# Side-chain swaps in a nanobody against a DUF7907 domain-containing protein

The target was a DUF7907 domain-containing protein.

Target sequence: MKSIATLCLTLLAFAIGSHAQDYNQSASFYLNLLSSDPYLNGTGLVPCHTGAAIENLCSAAILNQTQALYGPFQFNTSTEAATANTPNSTAGQMGVLTYLLRGSNFNESEALRMDFGYTSNMANPFFMPGNEELMVAFDSNDQLNLPVYTDTGYAPLYRWYLCNNSYYYKYRSIAWVIGSGAPDDASCCPVGIYRTWV

Starting nanobody, numbered sequentially rather than by an antibody scheme: QVQLVESGGGLVQAGGSLRLSCTASGRTSGILAMAWFRQAPGKEREFLATVSWSGGSTYYMDSVKGRFTISRDKGKNTVYLQMDSLKPEDTAVYYCTAQVLTRTLTEYWGQGTQVTVSS

Computed backbone of the complex, before any changes:
Amino acid sequence: MKSIATLCLTLLAFAIGSHAQDYNQSASFYLNLLSSDPYLNGTGLVPCHTGAAIENLCSAAILNQTQALYGPFQFNTSTEAATANTPNSTAGQMGVLTYLLRGSNFNESEALRMDFGYTSNMANPFFMPGNEELMVAFDSNDQLNLPVYTDTGYAPLYRWYLCNNSYYYKYRSIAWVIGSGAPDDASCCPVGIYRTWV
Amino acid sequence: QVQLVESGGGLVQAGGSLRLSCTASGRTSGILAMAWFRQAPGKEREFLATVSWSGGSTYYMDSVKGRFTISRDKGKNTVYLQMDSLKPEDTAVYYCTAQVLTRTLTEYWGQGTQVTVSS
Repeated sequence: MKSIATLCLTLLAFAIGSHAQDYNQSASFYLNLLSSDPYLNGTGLVPCHTGAAIENLCSAAILNQTQALYGPFQFNTSTEAATANTPNSTAGQMGVLTYLLRGSNFNESEALRMDFGYTSNMANPFFMPGNEELMVAFDSNDQLNLPVYTDTGYAPLYRWYLCNNSYYYKYRSIAWVIGSGAPDDASCCPVGIYRTWV
Repeated sequence: QVQLVESGGGLVQAGGSLRLSCTASGRTSGILAMAWFRQAPGKEREFLATVSWSGGSTYYMDSVKGRFTISRDKGKNTVYLQMDSLKPEDTAVYYCTAQVLTRTLTEYWGQGTQVTVSS
């Protein structure tokens, strides 16, 4: 009897411990815009369809959608990501931003990635299954940033813009502007992105 | 993992011109942008100009706009800074930088090249 009870507890603890050892997943949160435009400020960001299992990050206000319908995001951190963040970094701990895509036959955790190499200085953050996840961070004000590694450690970069996207659907979606200059797309306006806990 | 080497600095008379070059070597896949900074003695480092790598879009600070031209040669992994109508105030060490993205963003810096503009 003691051996059976010990084995059951060991198996339960091992299963729980196994999932925790790969990464630490945050509580769920929404993403919201920080904007000088009062119609956008405080409004939500949601994944928006642009292809098969590919979603951009879009203004919910423009889409007339609520964040509750598309579920919240999570932030996954690992021991390696925590070690890569220097102590006292103002960028925060590095990790991977995810959400759960619900399909008719499957559920898929999708991670934020960056699509670049266009003919402009614009890069598109998007969600897709697979490898090559983008490492991002939330600062002490819960603002999303892309940390840059320099000789003196990590520092946060805030180069998020909300831009018109009219390929498949008429969205306004988040872009990242490469370098220090203004976006090549005149439709873009600068925004902050912050998380709010569920 | 990326090394940047500047060249083309030197002594030049006011009103003259210089062309700086910076070549990136090593793991250069994932270069997003290259840029030029300068630092005059006793002053903070100053951003001057940047070029996006894939698109070739350029951006200049007002202090150099119209006098300096940034360009790049993707085949040689090289960025250039053509400096015209040089002033004594342009005297500084000029640094090349590159932003490279893999899973993380890393900013690499060259060791710098001295530019001295005499009156």

Every structure and change in binding described here was computed, and none was measured.

## CDR2 and its flanking loops

The p.Gly55Ala mutant was predicted to be a better binder than the starting design. Gly55, in CDR2, had only grazed target Tyr118, Thr119 and Ser120, whereas alanine rested against the latter two. Its methyl group probably filled a small gap, and may also have stiffened the loop. This mutant became the incumbent.

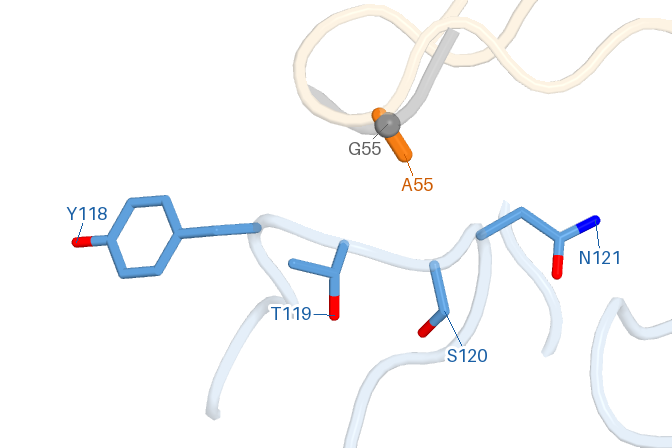
The p.Gly55Ala swap beside target Tyr118 to Asn121, with the old residue gray, the new one orange and the target blue. In every panel, a dashed line is a polar contact in that particular model; the text counts only contacts that most of the models share.

Introducing p.Tyr59Phe/p.Thr106Glu gave a steep decline in predicted binding. Without its hydroxyl, binder residue 59 kept target Gly181 but lost Ala182, and in CDR3 Glu106 only brushed the target Tyr149 on which threonine had lain. The pose shifted, costing binder Arg103 its hydrogen bond to the backbone of target Glu133, and binder Leu105 its contact with target Leu146. The blame could not be divided between the swaps, and neither was kept.

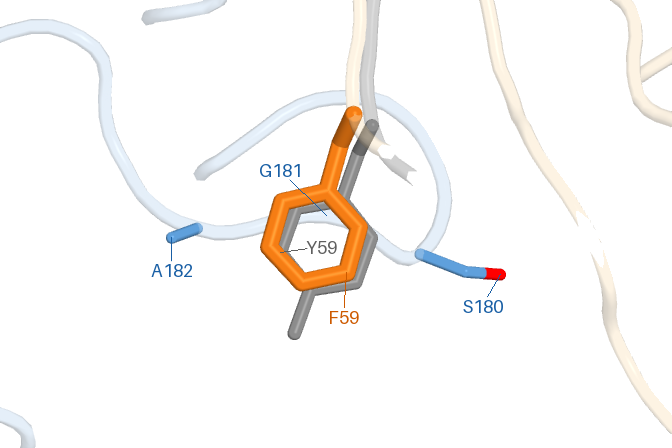
The p.Tyr59Phe swap with target Ser180, Gly181 and Ala182.

Next p.Ala33Ser/p.Ser57Ile was examined, and modelled binding was enhanced. Binder residue 33 stayed at the fringe of target Ile178 and Gly179. Ile57 gave up serine's hydrogen bond to target Asp184 but lay against Ser120, Asn121 and Asp184 together, while binder Thr50 eased off target Ser180. Broader packing may have outweighed one polar bond, although the isoleucine was not introduced alone. Both swaps were carried forward.

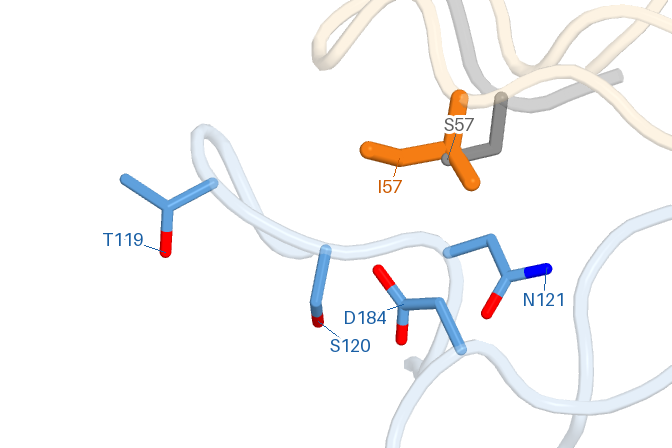
The p.Ser57Ile swap among target Thr119, Ser120, Asn121 and Asp184.

## CDR3 and the target's strands

Against the incumbent, p.Gln99Glu won on predicted affinity. The binder's glutamine had made only glancing contact with target Leu157 and Gly179. Glutamate, nearly the same shape but negatively charged, formed a salt bridge with target Arg159, the likeliest source of the gain. Binder Glu107 also settled against target Thr150. The swap joined the incumbent.

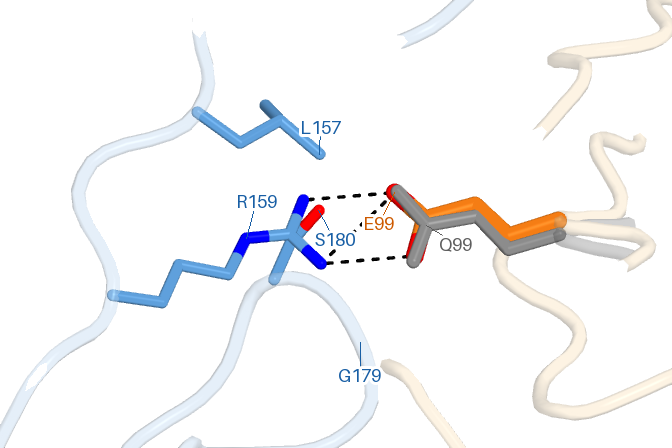
The p.Gln99Glu swap near target Leu157, Arg159, Gly179 and Ser180.

The binder bearing p.Leu105Pro was expected to engage the target far less tightly than the incumbent. Leu105 had nestled against target Leu146 and Val148 while making a main-chain hydrogen bond with Tyr149. The mutant could not be placed reliably on the target. Proline lacks both leucine's reach and a backbone NH, so it plausibly spoiled the packing and the strand pairing at once. Leucine stayed.

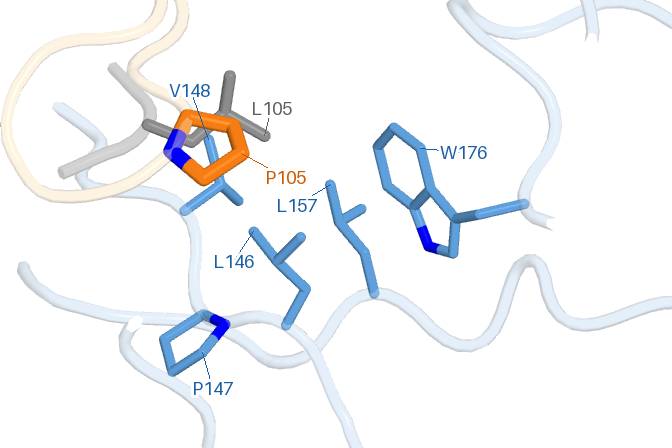
The p.Leu105Pro mutant laid onto the earlier pose, with target Leu146, Pro147, Val148, Leu157 and Trp176.

## The target loop around Ser180

For p.Tyr59His, the affinity prediction was a decline from the incumbent. Histidine still met target Gly181 but no longer lay against Ala182, the same contact that phenylalanine had lost. This suggested that tyrosine's full length was needed to cover these two small residues, and Tyr59 was retained.

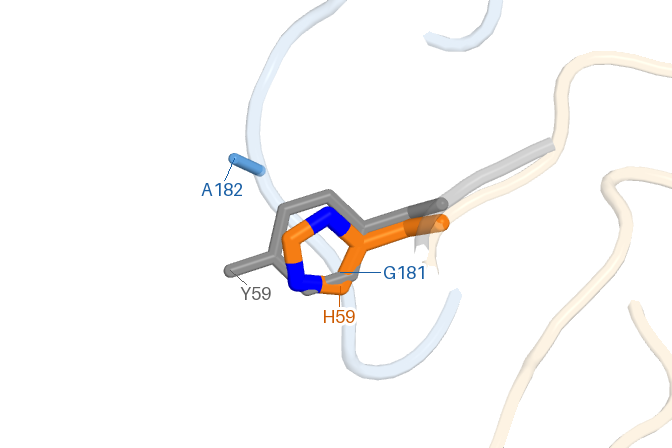
The p.Tyr59His swap beside target Gly181 and Ala182.

The p.Thr50Asp swap was computed to be roughly neutral. Where threonine had skimmed target Ser180 and Gly181, aspartate pressed against Gly179 and Ser180 and hydrogen-bonded to the serine's backbone and side chain. Binder Arg45 gained a salt bridge to target Asp151, and binder Ala55 and Tyr59 found new packing. However, binder Phe47, Ala55 and Ile57 came away from target Ser180, Thr119 and Ser120, respectively. Those losses, with the cost of stripping water from a carboxylate, may have cancelled the gains. The incumbent stood.

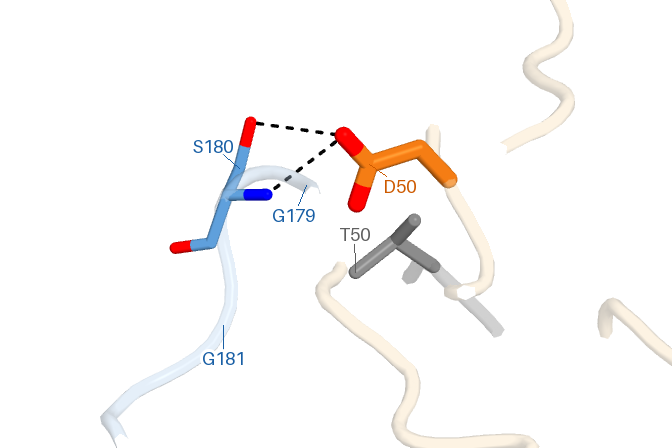
The p.Thr50Asp swap with target Gly179, Ser180 and Gly181.

## CDR1 and the middle of CDR3

Introducing p.Ser29Gly/p.Leu32Tyr brought an improvement in predicted binding. Binder residue 29 had no consistent partner before or after. Tyr32 kept leucine's contact with target Phe116, added Ile178 and hydrogen-bonded to the backbone of Asp115. Elsewhere, binder Ser52 reached target Ile178, binder Leu101 met target Met114, and binder Arg103 gained a hydrogen bond to the backbone of target Glu133. A ring with a polar tip seemed well suited to a greasy patch bordered by main chain, though the glycine may have helped by reshaping CDR1. Both swaps entered the incumbent.

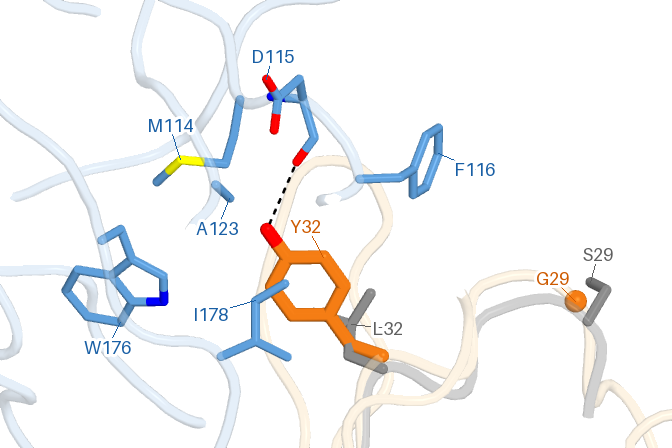
The p.Ser29Gly/p.Leu32Tyr swaps with target Met114, Asp115, Phe116, Trp176 and Ile178.

When p.Arg103Trp was examined, computed binding was greatly diminished. Arg103 had held target Glu133 through a salt bridge and a hydrogen bond to its backbone, and had both packed against target Met135 and paired with its main chain. No trustworthy pose emerged for the mutant. A rigid, neutral indole could not replace the charge pair, which probably contributed to the loss. Arginine was kept.

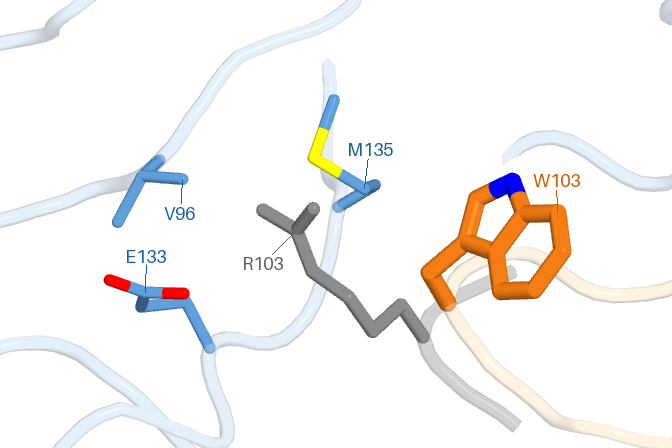
The p.Arg103Trp mutant laid onto the earlier pose, with target Val96, Glu133 and Met135.

## The CDR2 turn and target Tyr118 to Asn121

Against the incumbent, p.Ser54Thr/p.Ala55Arg lost heavily on predicted affinity. Ser54 had leaned on target Tyr118, but threonine found no lasting contact. Arg55 took up Tyr118, packing against it and bonding to its backbone, in place of alanine's contacts with target Thr119 and Ser120. Binder Phe47 gained target Gly181, while binder Ser52 lost target Asn121. The larger pair apparently unseated the turn, and both swaps were dropped.

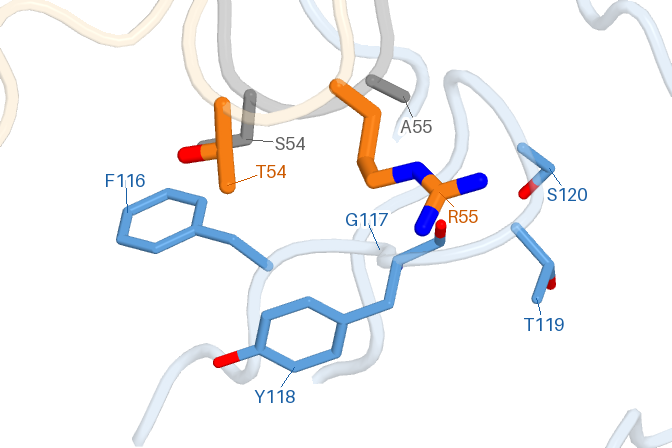
The p.Ser54Thr/p.Ala55Arg swaps along target Phe116 to Ser120.

The binder bearing p.Ala55Leu/p.Glu99Asp was modelled as engaging the target much less tightly than the incumbent. It adopted a different pose, with Leu55 against target Met114 instead of Thr119 and Ser120, and Asp99 hydrogen-bonded to target Tyr154 instead of paired with Arg159. Extra bulk in the turn, the shorter reach of the acid, or both could have disfavored the original arrangement. Neither swap was kept.

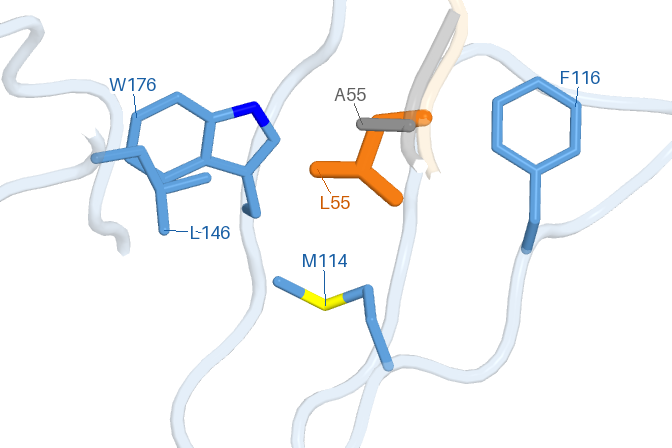
The p.Ala55Leu swap, with the old binder laid onto the new pose, near target Met114, Phe116, Leu146 and Trp176.

For p.Ser54Leu/p.Ala55Val, the affinity prediction was a large decline from the incumbent. The small residues had sat against target Tyr118, Thr119 and Ser120, and the mutant's placement was too uncertain to read new contacts from. Crowding of the turn was again plausible, although neither position had been enlarged on its own. Ser54 and Ala55 remained.

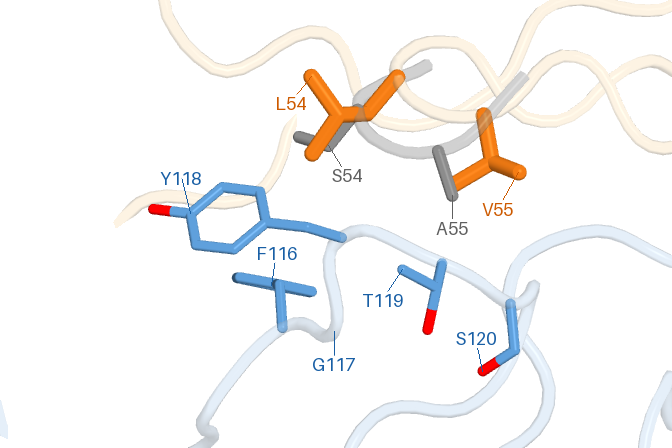
The p.Ser54Leu/p.Ala55Val swaps with target Phe116 to Ser120.

The p.Tyr32Ala/p.Ala55Gly mutant was predicted to be a worse binder. Ala32 still touched target Phe116 but lost Ile178 and the bond to Asp115, and Gly55 merely skirted target Gly117 to Ser120. New contacts from binder Ile57 to target Thr119 and from binder Leu101 to target Leu134 evidently did not compensate. Both swaps removed contacts that had accompanied earlier gains, so either could have mattered. The incumbent was unchanged.

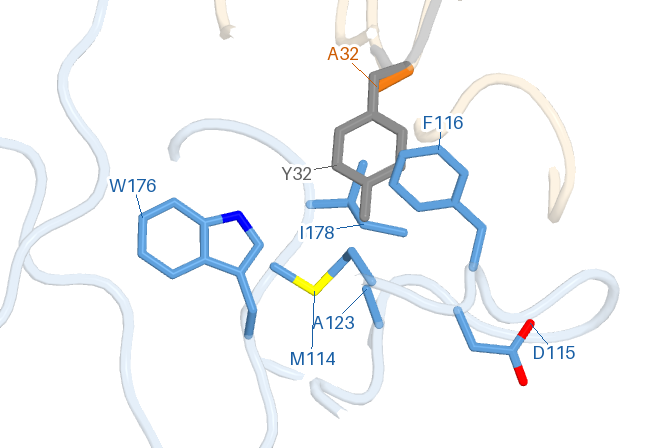
The p.Tyr32Ala swap with target Met114, Asp115, Phe116, Trp176 and Ile178.

Introducing p.Ser52Asn produced a sharp decline in modelled binding. Serine had fitted against target Asn121 and Ile178, while asparagine, despite being larger, made only faint contact with them and with Ser120. Binder Leu101 picked up target Leu134. The amide was perhaps too big to sit where the hydroxyl had, and serine was retained.

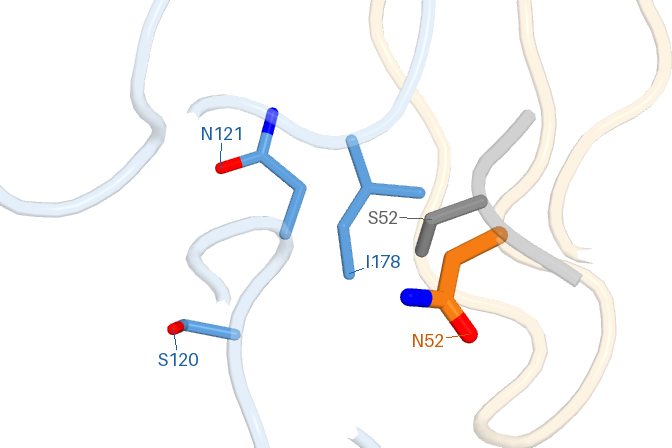
The p.Ser52Asn swap near target Ser120, Asn121 and Ile178.

## Along target Ile178 to Asp184

Next p.Tyr59Leu was examined, and predicted binding was severely diminished. Tyrosine had covered target Gly181 and Ala182, whereas the leucine mutant had no dependable pose. A flat ring can lie close to such small residues in a way that a branched chain cannot. Taken with the histidine and phenylalanine mutants, this suggested that both ring and hydroxyl mattered. Tyr59 stayed.

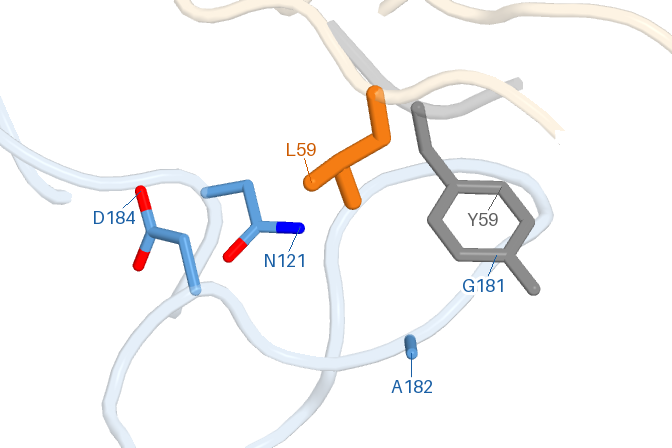
The p.Tyr59Leu swap with target Asn121, Gly181, Ala182 and Asp184.

Against the incumbent, p.Ser33Phe/p.Glu107Met lost by a wide margin on computed affinity. Ser33 had just reached target Ile178 and Gly179, and Glu107 had paired its main chain with that of target Tyr149. The mutant could not be positioned with confidence. Phenylalanine may have been too bulky, while methionine could in principle have kept the backbone bond, but their effects were not separated. Both were discarded.

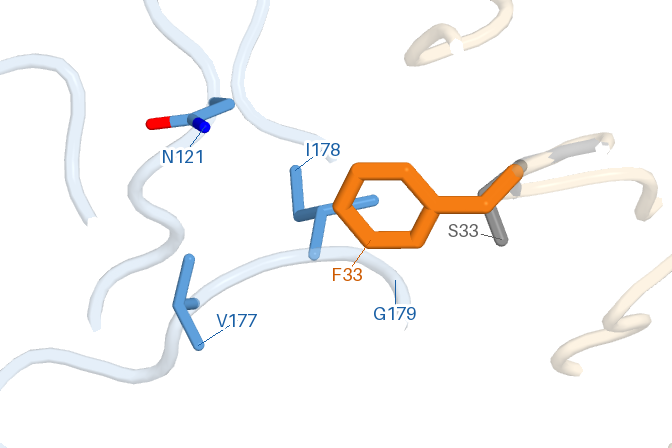
The p.Ser33Phe swap laid onto the earlier pose, with target Asn121, Val177, Ile178 and Gly179.

The binder bearing p.Ile57Leu was expected to hold the target far less tightly than the incumbent. Leucine met the same target residues as isoleucine, Ser120, Asn121 and Asp184, and binder Leu101 traded target Met114 for Leu134. These contacts did not explain so large a drop, though isoleucine's branching near the backbone may have helped shape CDR2. Ile57 was kept.

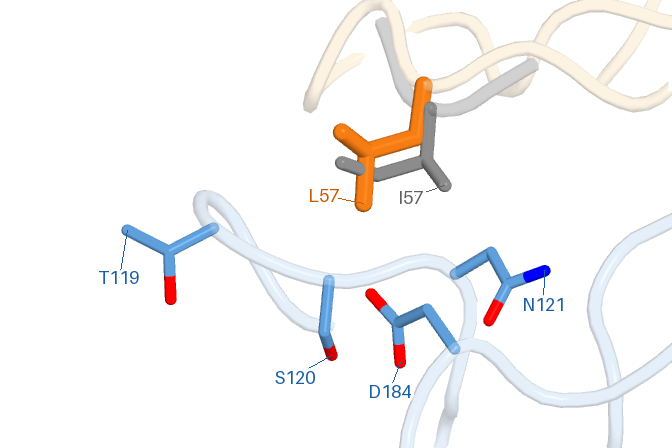
The p.Ile57Leu swap among target Thr119, Ser120, Asn121 and Asp184.

## The whole interface

The best design overall carried p.Ser29Gly/p.Leu32Tyr/p.Ala33Ser/p.Gly55Ala/p.Ser57Ile/p.Gln99Glu. It was predicted to bind far better than the starting nanobody, through a confidently modelled interface.

Final sequence: QVQLVESGGGLVQAGGSLRLSCTASGRTGGIYSMAWFRQAPGKEREFLATVSWSAGITYYMDSVKGRFTISRDKGKNTVYLQMDSLKPEDTAVYYCTAEVLTRTLTEYWGQGTQVTVSS

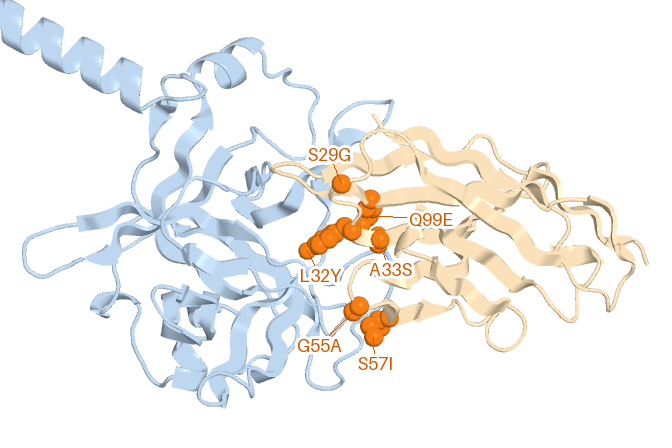
The final complex, with the target pale blue, the binder pale orange and side chains that differ from the start as orange spheres.

In CDR1 and CDR2, the predictions favored a close fit to the target's loops. They preferred tyrosine at binder position 32, against target Asp115, Phe116 and Ile178, and another at 59, over target Gly181 and Ala182. Between these they favored small side chains, Ser52, Ser54 and Ala55, along target Tyr118 to Asn121, and isoleucine rather than leucine at 57.

In CDR3, they favored complementary charges, with binder Glu99 facing target Arg159 and binder Arg103 facing target Glu133. They also favored hydrophobic Leu105 on target Leu146 and Val148, in a stretch of binder backbone able to pair with target Tyr149.

The predictions argued against proline at 105, tryptophan at 103, replacing Tyr59, and enlarging residue 52. Mutants with added bulk at 33, 54 or 55 also fared badly, though always as double swaps. Extra polar bonds alone did not ensure a predicted gain when existing packing was lost along the way.